# Fitting a nanobody to a Cereibacter protein, swap by swap

How does a binder grip a surface where oily and charged side chains sit side by side? Covering methionine and isoleucine is usually rewarding, but burying a neighbouring glutamate or arginine costs it its water. That is the problem at this largely helical site on a putative membrane protein from Cereibacter.

The target: MTMIRTLTAAATAATLLATAGWSQQATTNDPADFAQMAGVSNMFEIESSRLVLDRQLDDVEVTDFARRMIEDHTMAGEQMMAAAAEEGVNVPTMLDDEHQAKLQQLQQAEGDAFGQAYIQAQVEAHEKAVTLFEGFSQQGQEGPLRNFAAETLPKLQEHEQSIRAIANQPAQ

The starting nanobody: EVQLQASGGGLVQAGGSLRLSCAASRSNFVIIARGWYRQAPGKQRELVASINILGRTNYPDSVKGRFAISRDNAENTVYLQMNSLKPEDTAVYYCNTKGLAKEEFWGQGTQVTVSS

This is the structural model for those sequences.
Amino acid sequence: MTMIRTLTAAATAATLLATAGWSQQATTNDPADFAQMAGVSNMFEIESSRLVLDRQLDDVEVTDFARRMIEDHTMAGEQMMAAAAEEGVNVPTMLDDEHQAKLQQLQQAEGDAFGQAYIQAQVEAHEKAVTLFEGFSQQGQEGPLRNFAAETLPKLQEHEQSIRAIANQPAQ
Amino acid sequence: EVQLQASGGGLVQAGGSLRLSCAASRSNFVIIARGWYRQAPGKQRELVASINILGRTNYPDSVKGRFAISRDNAENTVYLQMNSLKPEDTAVYYCNTKGLAKEEFWGQGTQVTVSS
């Protein structure tokens, strides 16, 4: 009974949020809230992936994923800024304290622990991003940012699938 | 705000070499490109070399094959190696940093003078 409800609650949290410890149950209907959350997440994807390239890992799959994250999220950032400007919404220009702390934790990881920390951070970041973009694309205020979210969501889903495949490779 | 400090300029004879350095302060901005520009008297500032976050470089034809941009991310510094210098390369050289949100930050510049 309790174990079955716990497993069901964990599965339900996966449809809303991957873990109970996260404050990310957020999707939003407000374009300004979306631009803030999406903008900071997008910058984190670029910066965390730059750390992979700086480390020059021998893992080709992780390195190729990091390059793809930089390319795709730089393009997405430009598209989001254009949509936000059309809608009169500001996009953040700097990472917030939460994401800076995540980068610092990642940068402090050593050896094989760095690659595993990056993979885990990417899984978590893309789970949250898919939730945010899906919700805003369906229930957000109509406008250029909602269209941007709808157009970008498939790419974020591809990213999530890719990183989840990488996450299962070394042990499976 | 990113603070940029360029150095390494000076007077050099034609055919000679110089290496410019540009140290950047730490910041929370997402930096997607860094570069070198130059401005000769009476001319517009022009791109000399750039390097993006992926390490891809770009040069105009006037310096291609003679100039090379490189970086040291640990020291937050970019370099411009200038070889086979010509009098036409005489200018103030500026380093530049571009952020994801189209931010641009500029250094004060360093004078390069190439004598014939």
């Amino acid at each position: 009974m309790t174990m079955i409800r716990t497993l069901t609650a964990a599965a339900t949290a996966a449809t809303l949020l991957a873990t109970a410890g996260w404050s990310q149950q957020a999707t939003t209907n407000d374009p300004a809230d979306f631009a803030q959350m999406a903008g900071v997440s997008n910058m984190f994807e670029i910066e965390s992936s730059r750390l992979v390239l700086d480390r020059q890992l021998d893992d080709v799959e992780v390195t190729d994923f990091a390059r793809r994250m930089i390319e795709d999220h730089t393009m997405a950032g430009e598209q989001m800024m254009a949509a936000a400007a059309e809608e009169g919404v500001n996009v953040p220009t700097m990472l917030d304290d939460e994401h800076q702390a995540k980068l610092q934790q990642l940068q402090q990881a050593e050896g094989d622990a760095f690659g595993q920390a990056y993979i885990q951070a990417q899984v978590e970041a893309h789970e949250k991003a898919v939730t945010l973009f899906e919700g805003f694309s369906q229930q957000g205020q109509e406008g250029p940012l909602r269209n941007f979210a709808a157009e970008t969501l498939p790419k974020l889903q591809e990213h999530e699938q890719s990183i989840r495949a990488i996450a299962n490779q070394p042990a499976q | 705000e990113v603070q940029l400090q360029a150095s390494g300029g000076g007077l050099v004879q034609a055919g000679g070499s110089l290496r410019l350095s540009c140290a950047a302060s730490r910041s929370n901005f997402v930096i997607i490109a860094r570069g070198w520009y130059r401005q000769a008297p009476g001319k517009q500032r022009e791109l000399v070399a750039s390097i993006n976050i992926l390490g891809r470089t770009n040069y105009p034809d006037s310096v291609k094959g003679r100039f090379a941009i490189s970086r040291d991310n640990a020291e937050n510094t970019v370099y411009l190696q200038m070889n086979s210098l010509k009098p036409e390369d005489t200018a103030v050289y500026y380093c530049n940093t571009k952020g994801l949100a189209k931010e641009e930050f500029w250094g004060q510049g360093t004078q390069v003078t190439v004598s014939s």

Every structure and outcome here is a model's prediction, untested by experiment. Residues are numbered sequentially along each chain, without an antibody numbering scheme.

The nanobody begins with CDR1 against target Met43, Ile46, Glu47 and the loop around Met94. CDR2 lies on the target's Arg50, Arg67, Ile70 and Glu71, and CDR3 reaches its Ile46 and Thr74. Swaps are always in the nanobody, and each step is compared with the reference, the best design so far.

## 1. Asn28 to Phe, Phe29 to Tyr

This CDR1 pair ranks better and becomes the reference. Phe28 keeps the asparagine's contacts with target Met94 and Gln100, while Tyr29 stays on Met94 but leaves Thr93. An aromatic ring may cover methionine better than a small amide does, though the two swaps are not separated here.

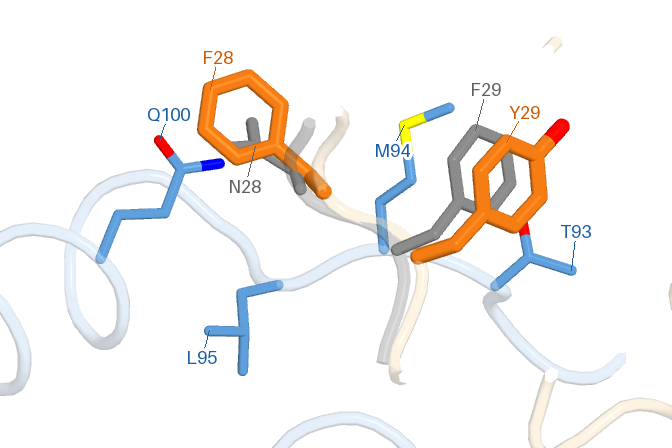
Asn28 to Phe and Phe29 to Tyr near target Thr93, Met94 and Gln100, with old side chains gray, new ones orange and target residues blue. In every panel, a dashed line is a polar contact in that particular model; the discussion ignores those that don't recur across predictions.

## 2. Ile32 to Leu, Leu100 to Asn

The result is far inferior by the score, and the model cannot place the nanobody confidently. Ile32 in CDR1 only grazed target Thr74, whereas Leu100 in CDR3 rested on both Ile46 and Thr74. Putting a polar amide on that patch is the likelier culprit.

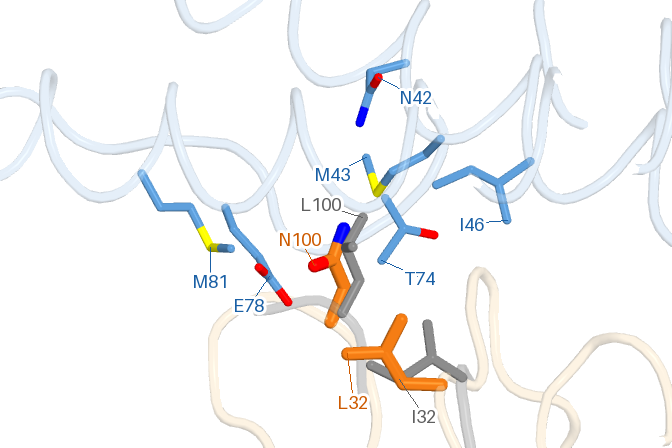
Leu100 to Asn and Ile32 to Leu, overlaid on the earlier pose near target Ile46 and Thr74.

## 3. Tyr29 to Lys, Leu54 to Ala, Arg56 to Leu, Glu103 to Leu

Together these are predicted to be severely damaging, leaving no reliable pose. In CDR2, Leu54 lay against target Arg67, Ile70 and Glu71, and Arg56 formed a salt bridge with Glu71. Tyr29 covered target Met94, and Glu103 in CDR3 brushed Thr93. Too much changes to blame one swap.

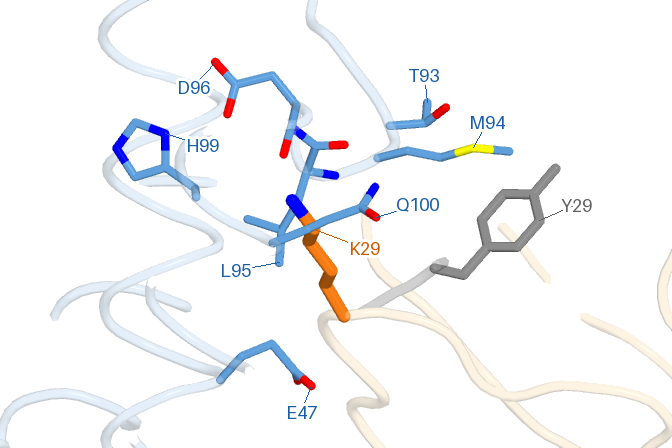
Tyr29 to Lys, overlaid on the earlier pose near target Thr93, Met94 and Leu95.

## 4. Phe28 to Tyr, Leu54 to His

By the model, this variant is much less likely to bind, and its position is uncertain. It adds a hydroxyl to the ring that met target Met94 and Gln100, and brings a polar ring to the spot beside target Ile70. Either could disturb the packing.

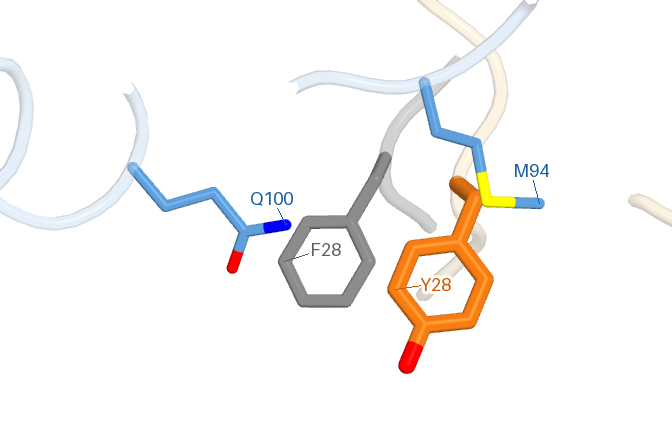
Phe28 to Tyr, overlaid on the earlier pose beside target Met94 and Gln100.

## 5. Phe28 to Leu, Tyr29 to Leu, Ile53 to Leu, Leu100 to Val

The design ranks far worse, with no dependable docking. The aromatics on target Met94 shrink, as does the side chain on Ile46 and Thr74. In CDR2, the branch moves on the residue that touched target Arg50 and Ile70. All the replacements are hydrophobic, so greasiness alone seems insufficient.

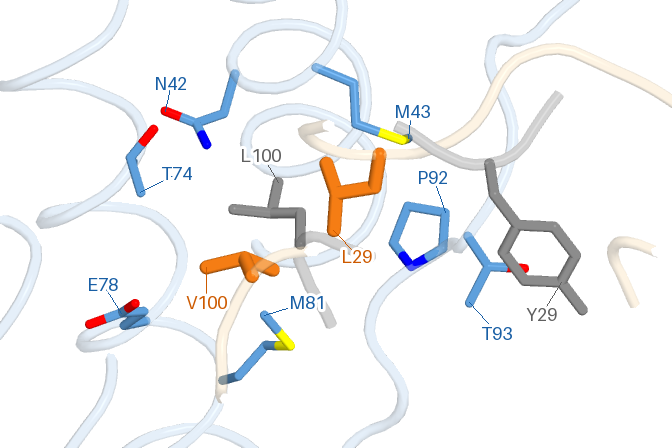
Leu100 to Val and Tyr29 to Leu near target Met43, Thr74 and Thr93.

## 6. Val30 to His, Leu100 to Trp

The modelled interaction gets much weaker, and no clear pose emerges. Val30 in CDR1 nestled against target Met43, Ile46 and Glu47, and Leu100 shared Ile46 with it. Larger rings may crowd this common patch.

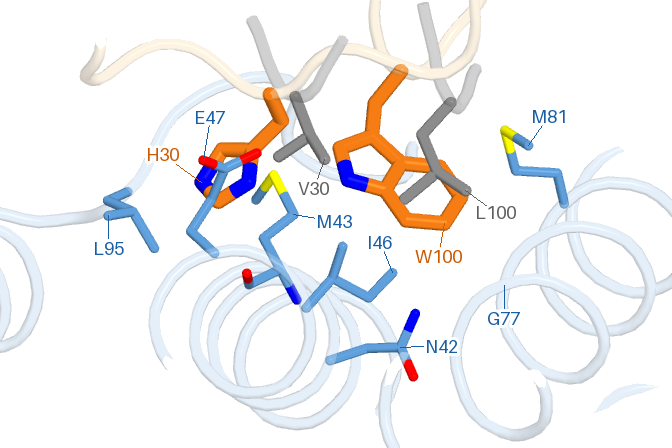
Leu100 to Trp and Val30 to His around target Met43, Ile46 and Glu47.

## 7. Leu54 to Phe

This single swap is predicted to be highly damaging, and the model loses confidence in the placement. Leucine fitted among target Arg67, Ile70 and Glu71. Phenylalanine is hydrophobic too, so its larger, flat shape is the probable trouble.

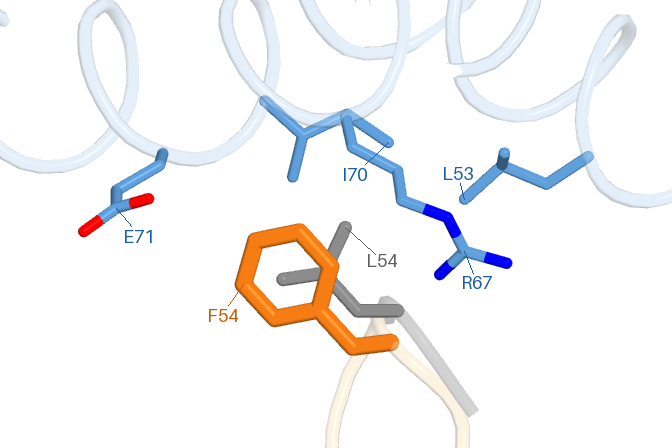
Leu54 to Phe beside target Arg67, Ile70 and Glu71.

## 8. Phe28 to Ser, Ile32 to Arg, Ile53 to Pro, Arg56 to Lys

By the score, the combination is far inferior, and it finds no convincing pose. Serine removes the ring from target Met94, and arginine adds charge near Thr74. Proline constrains CDR2 where it met target Arg50 and Ile70, while lysine alters the salt-bridge partner of Glu71. Their separate costs are unknown.

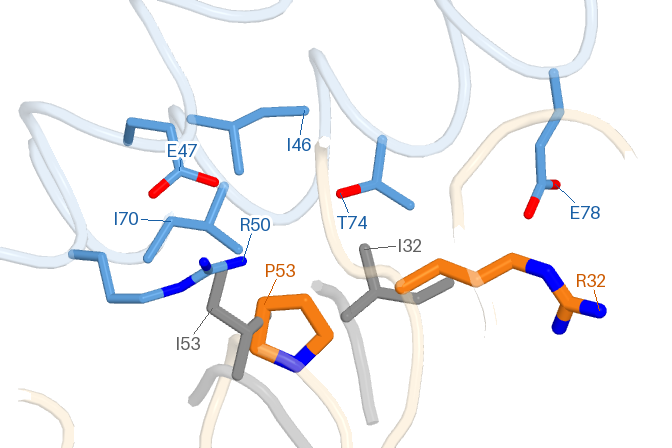
Ile53 to Pro and Ile32 to Arg near target Arg50, Ile70 and Thr74.

## 9. Phe28 to Arg, Tyr29 to Glu

The pair is predicted to be tolerated, ranking about level, so the reference stays. Arg28 still lies on target Met94 and Gln100, and adds a salt bridge to Asp97 and a backbone-to-backbone hydrogen bond with Leu95. Glu29 remains on Met94, but the nanobody's Ile53 loses target Ile70. That loss, or the charge beside methionine, may offset the new bonds.

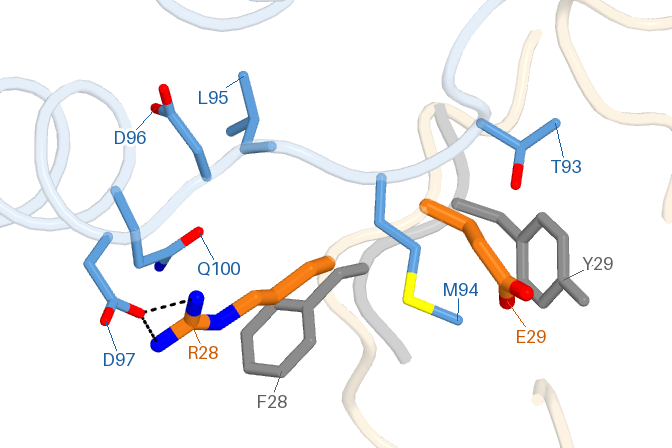
Phe28 to Arg and Tyr29 to Glu near target Met94, Leu95, Asp97 and Gln100.

## 10. Phe28 to Asn

Restoring the original residue ranks far worse. With Tyr29 beside it, Asn28 touches target Met94 but no longer Gln100. This suggests that the gain in step 1 depended on phenylalanine, and that position 28 benefits from a larger side chain.

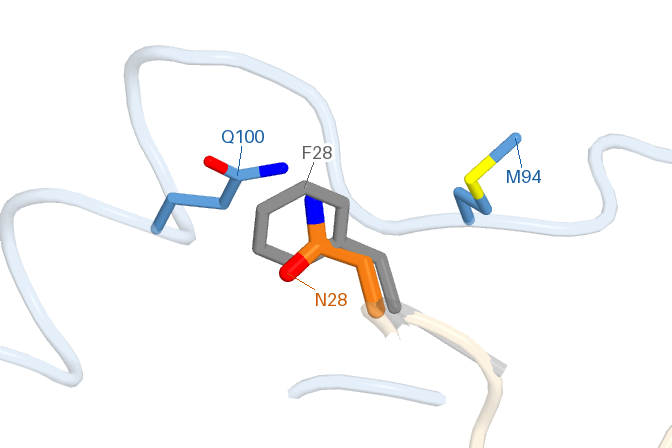
Phe28 to Asn beside target Met94 and Gln100.

## 11. Ala101 to Leu

The modelled interaction gets stronger, and this CDR3 variant becomes the reference. Alanine reached only target Met81, whereas leucine extends to Val91 and Thr93 as well. The nanobody's Lys102 also settles against Met81. Leucine appears to fill a mostly nonpolar space that alanine left open.

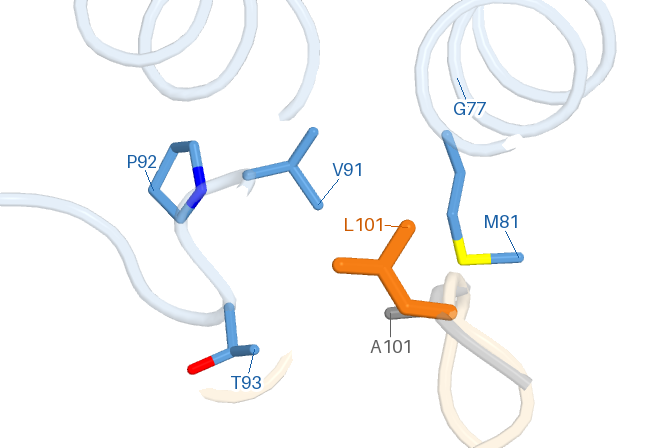
Ala101 to Leu among target Met81, Val91 and Thr93.

## 12. Leu54 to Ala, Leu101 to Trp

This design is much less likely to bind, by the model, and lacks a trustworthy pose. Alanine trims the side chain on target Arg67, Ile70 and Glu71, while tryptophan adds bulk at Met81, Val91 and Thr93. Since position 54 is already known to be sensitive, tryptophan cannot be judged separately.

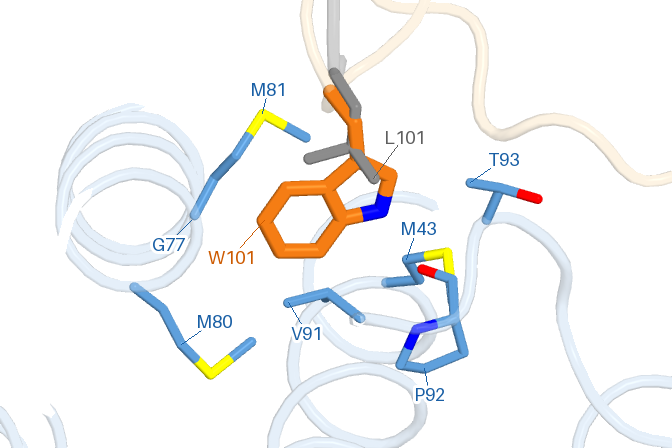
Leu101 to Trp near target Met81, Val91 and Thr93.

## 13. Leu101 to Met

The ranking is essentially unchanged, and the reference keeps leucine. Methionine makes the same contacts with target Met81, Val91 and Thr93. This spot seems to accept medium-sized hydrophobic chains, branched or not.

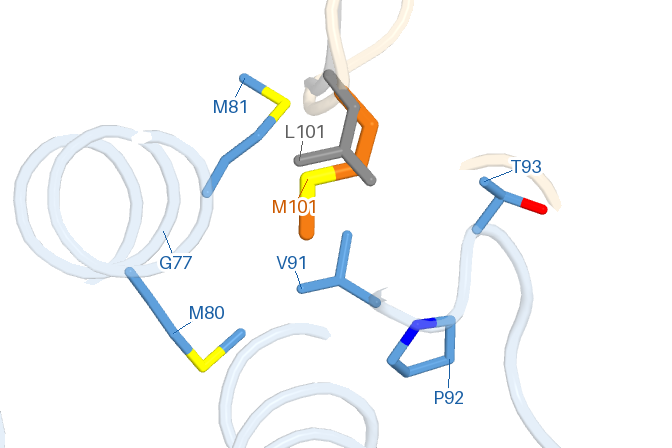
Leu101 to Met against target Met81, Val91 and Thr93.

## 14. Leu54 to Ile, Leu100 to Phe

The variant ranks far worse and cannot be docked with confidence. Isoleucine moves a branch toward the backbone beside target Ile70, and phenylalanine enlarges the side chain on Ile46 and Thr74. One or both sites may need leucine's particular shape.

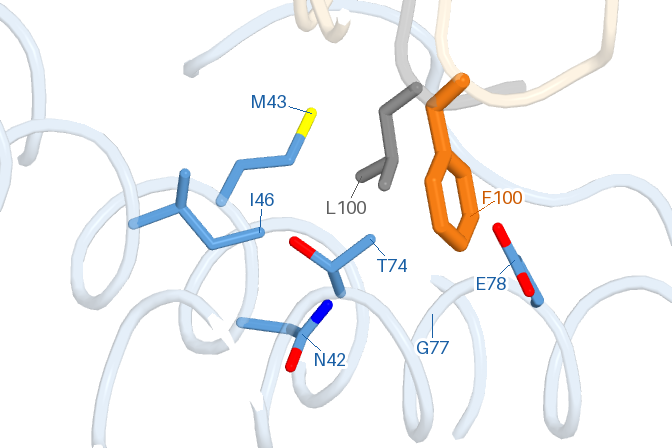
Leu100 to Phe, overlaid on the earlier pose near target Ile46 and Thr74.

## 15. Leu54 to Ser

The modelled interaction gets far weaker, and the pose becomes unreliable. Serine is small and polar, and probably cannot replace leucine's packing on target Arg67, Ile70 and Glu71. Together with step 7, this points to a need for both the right size and nonpolar character.

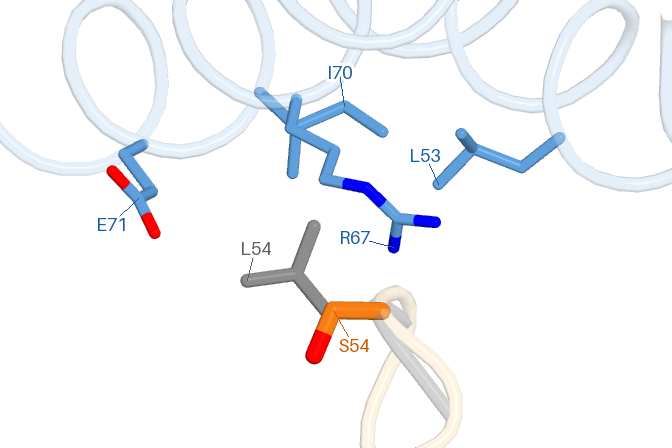
Leu54 to Ser, overlaid on the earlier pose beside target Arg67, Ile70 and Glu71.

## 16. Leu100 to Glu, Leu101 to Phe

These CDR3 swaps are predicted to be very damaging, with no settled placement. Glutamate brings a charge to the spot on target Ile46 and Thr74, where shedding water would be costly. Phenylalanine may also fit poorly among target Met81, Val91 and Thr93, but its effect is not isolated.

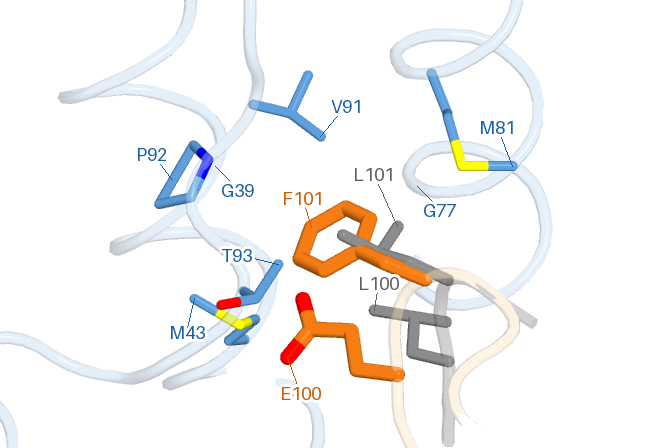
Leu101 to Phe and Leu100 to Glu, overlaid on the earlier pose near target Met43, Met81 and Val91.

## 17. Ser27 to Asp, Phe28 to Arg, Tyr29 to Ile, Arg34 to Trp

This CDR1 set is superior by the score and becomes the reference. Arg28 keeps phenylalanine's contacts with target Met94 and Gln100 and now also lies along Leu95 and Asp97, forming the backbone hydrogen bond and salt bridge seen in step 9. Ile29 stays on Met94, which it may suit better than glutamate did. Asp27 newly skims Met94, and position 34 has no steady target contact before or after.

Elsewhere, the nanobody's Arg56 loses its salt bridge to target Glu71. Its framework Arg71 gains one to target Asp54, while approaching the like-charged Arg50. No single swap can take the credit.

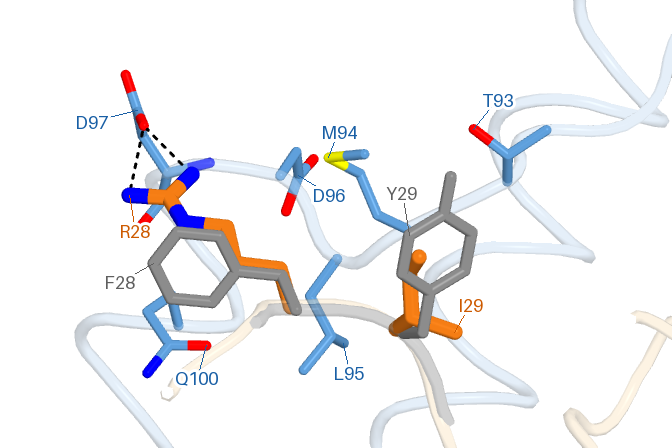
Phe28 to Arg and Tyr29 to Ile near target Met94, Leu95, Asp97 and Gln100.

## What this target wants

The best design comes from step 17 and carries Asp27, Arg28, Ile29, Trp34 and Leu101. It ranks far better than the start, with a confidently predicted interface.

Its sequence: EVQLQASGGGLVQAGGSLRLSCAASRDRIVIIAWGWYRQAPGKQRELVASINILGRTNYPDSVKGRFAISRDNAENTVYLQMNSLKPEDTAVYYCNTKGLLKEEFWGQGTQVTVSS

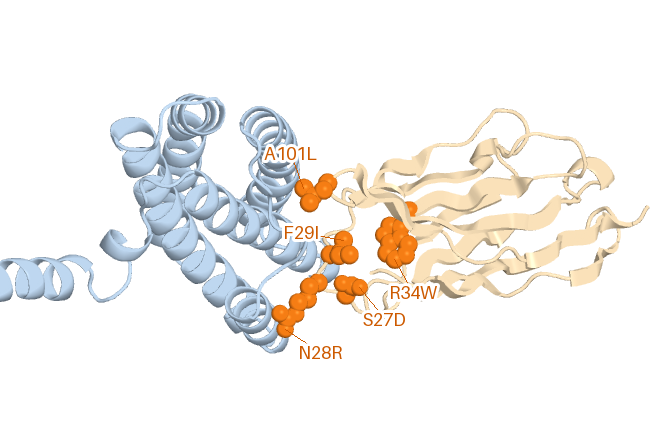
The whole final complex, with the target pale blue, the nanobody pale orange and side chains that differ from the start as orange spheres.

The predictions favor a hydrophobic core of closely fitted side chains. Leu54 on target Arg67, Ile70 and Glu71 is the clearest case, since both phenylalanine and serine rank far worse on their own. Val30 on target Met43, Ile46 and Glu47, Ile53 on Arg50 and Ile70, and Leu100 on Ile46 and Thr74 also look worth keeping, although they were only changed in combination. Position 101 favors leucine or methionine, long enough to reach from target Met81 to Val91 and Thr93.

Around target Met94, the model allows more variety. Position 28 favors a large side chain, either phenylalanine or an arginine that also pairs with target Asp97. Position 29 keeps its Met94 contact with several chemistries. The predictions argue against shrinking position 28 and against putting rings, charges or small polar groups in place of the leucines at 54 and 100.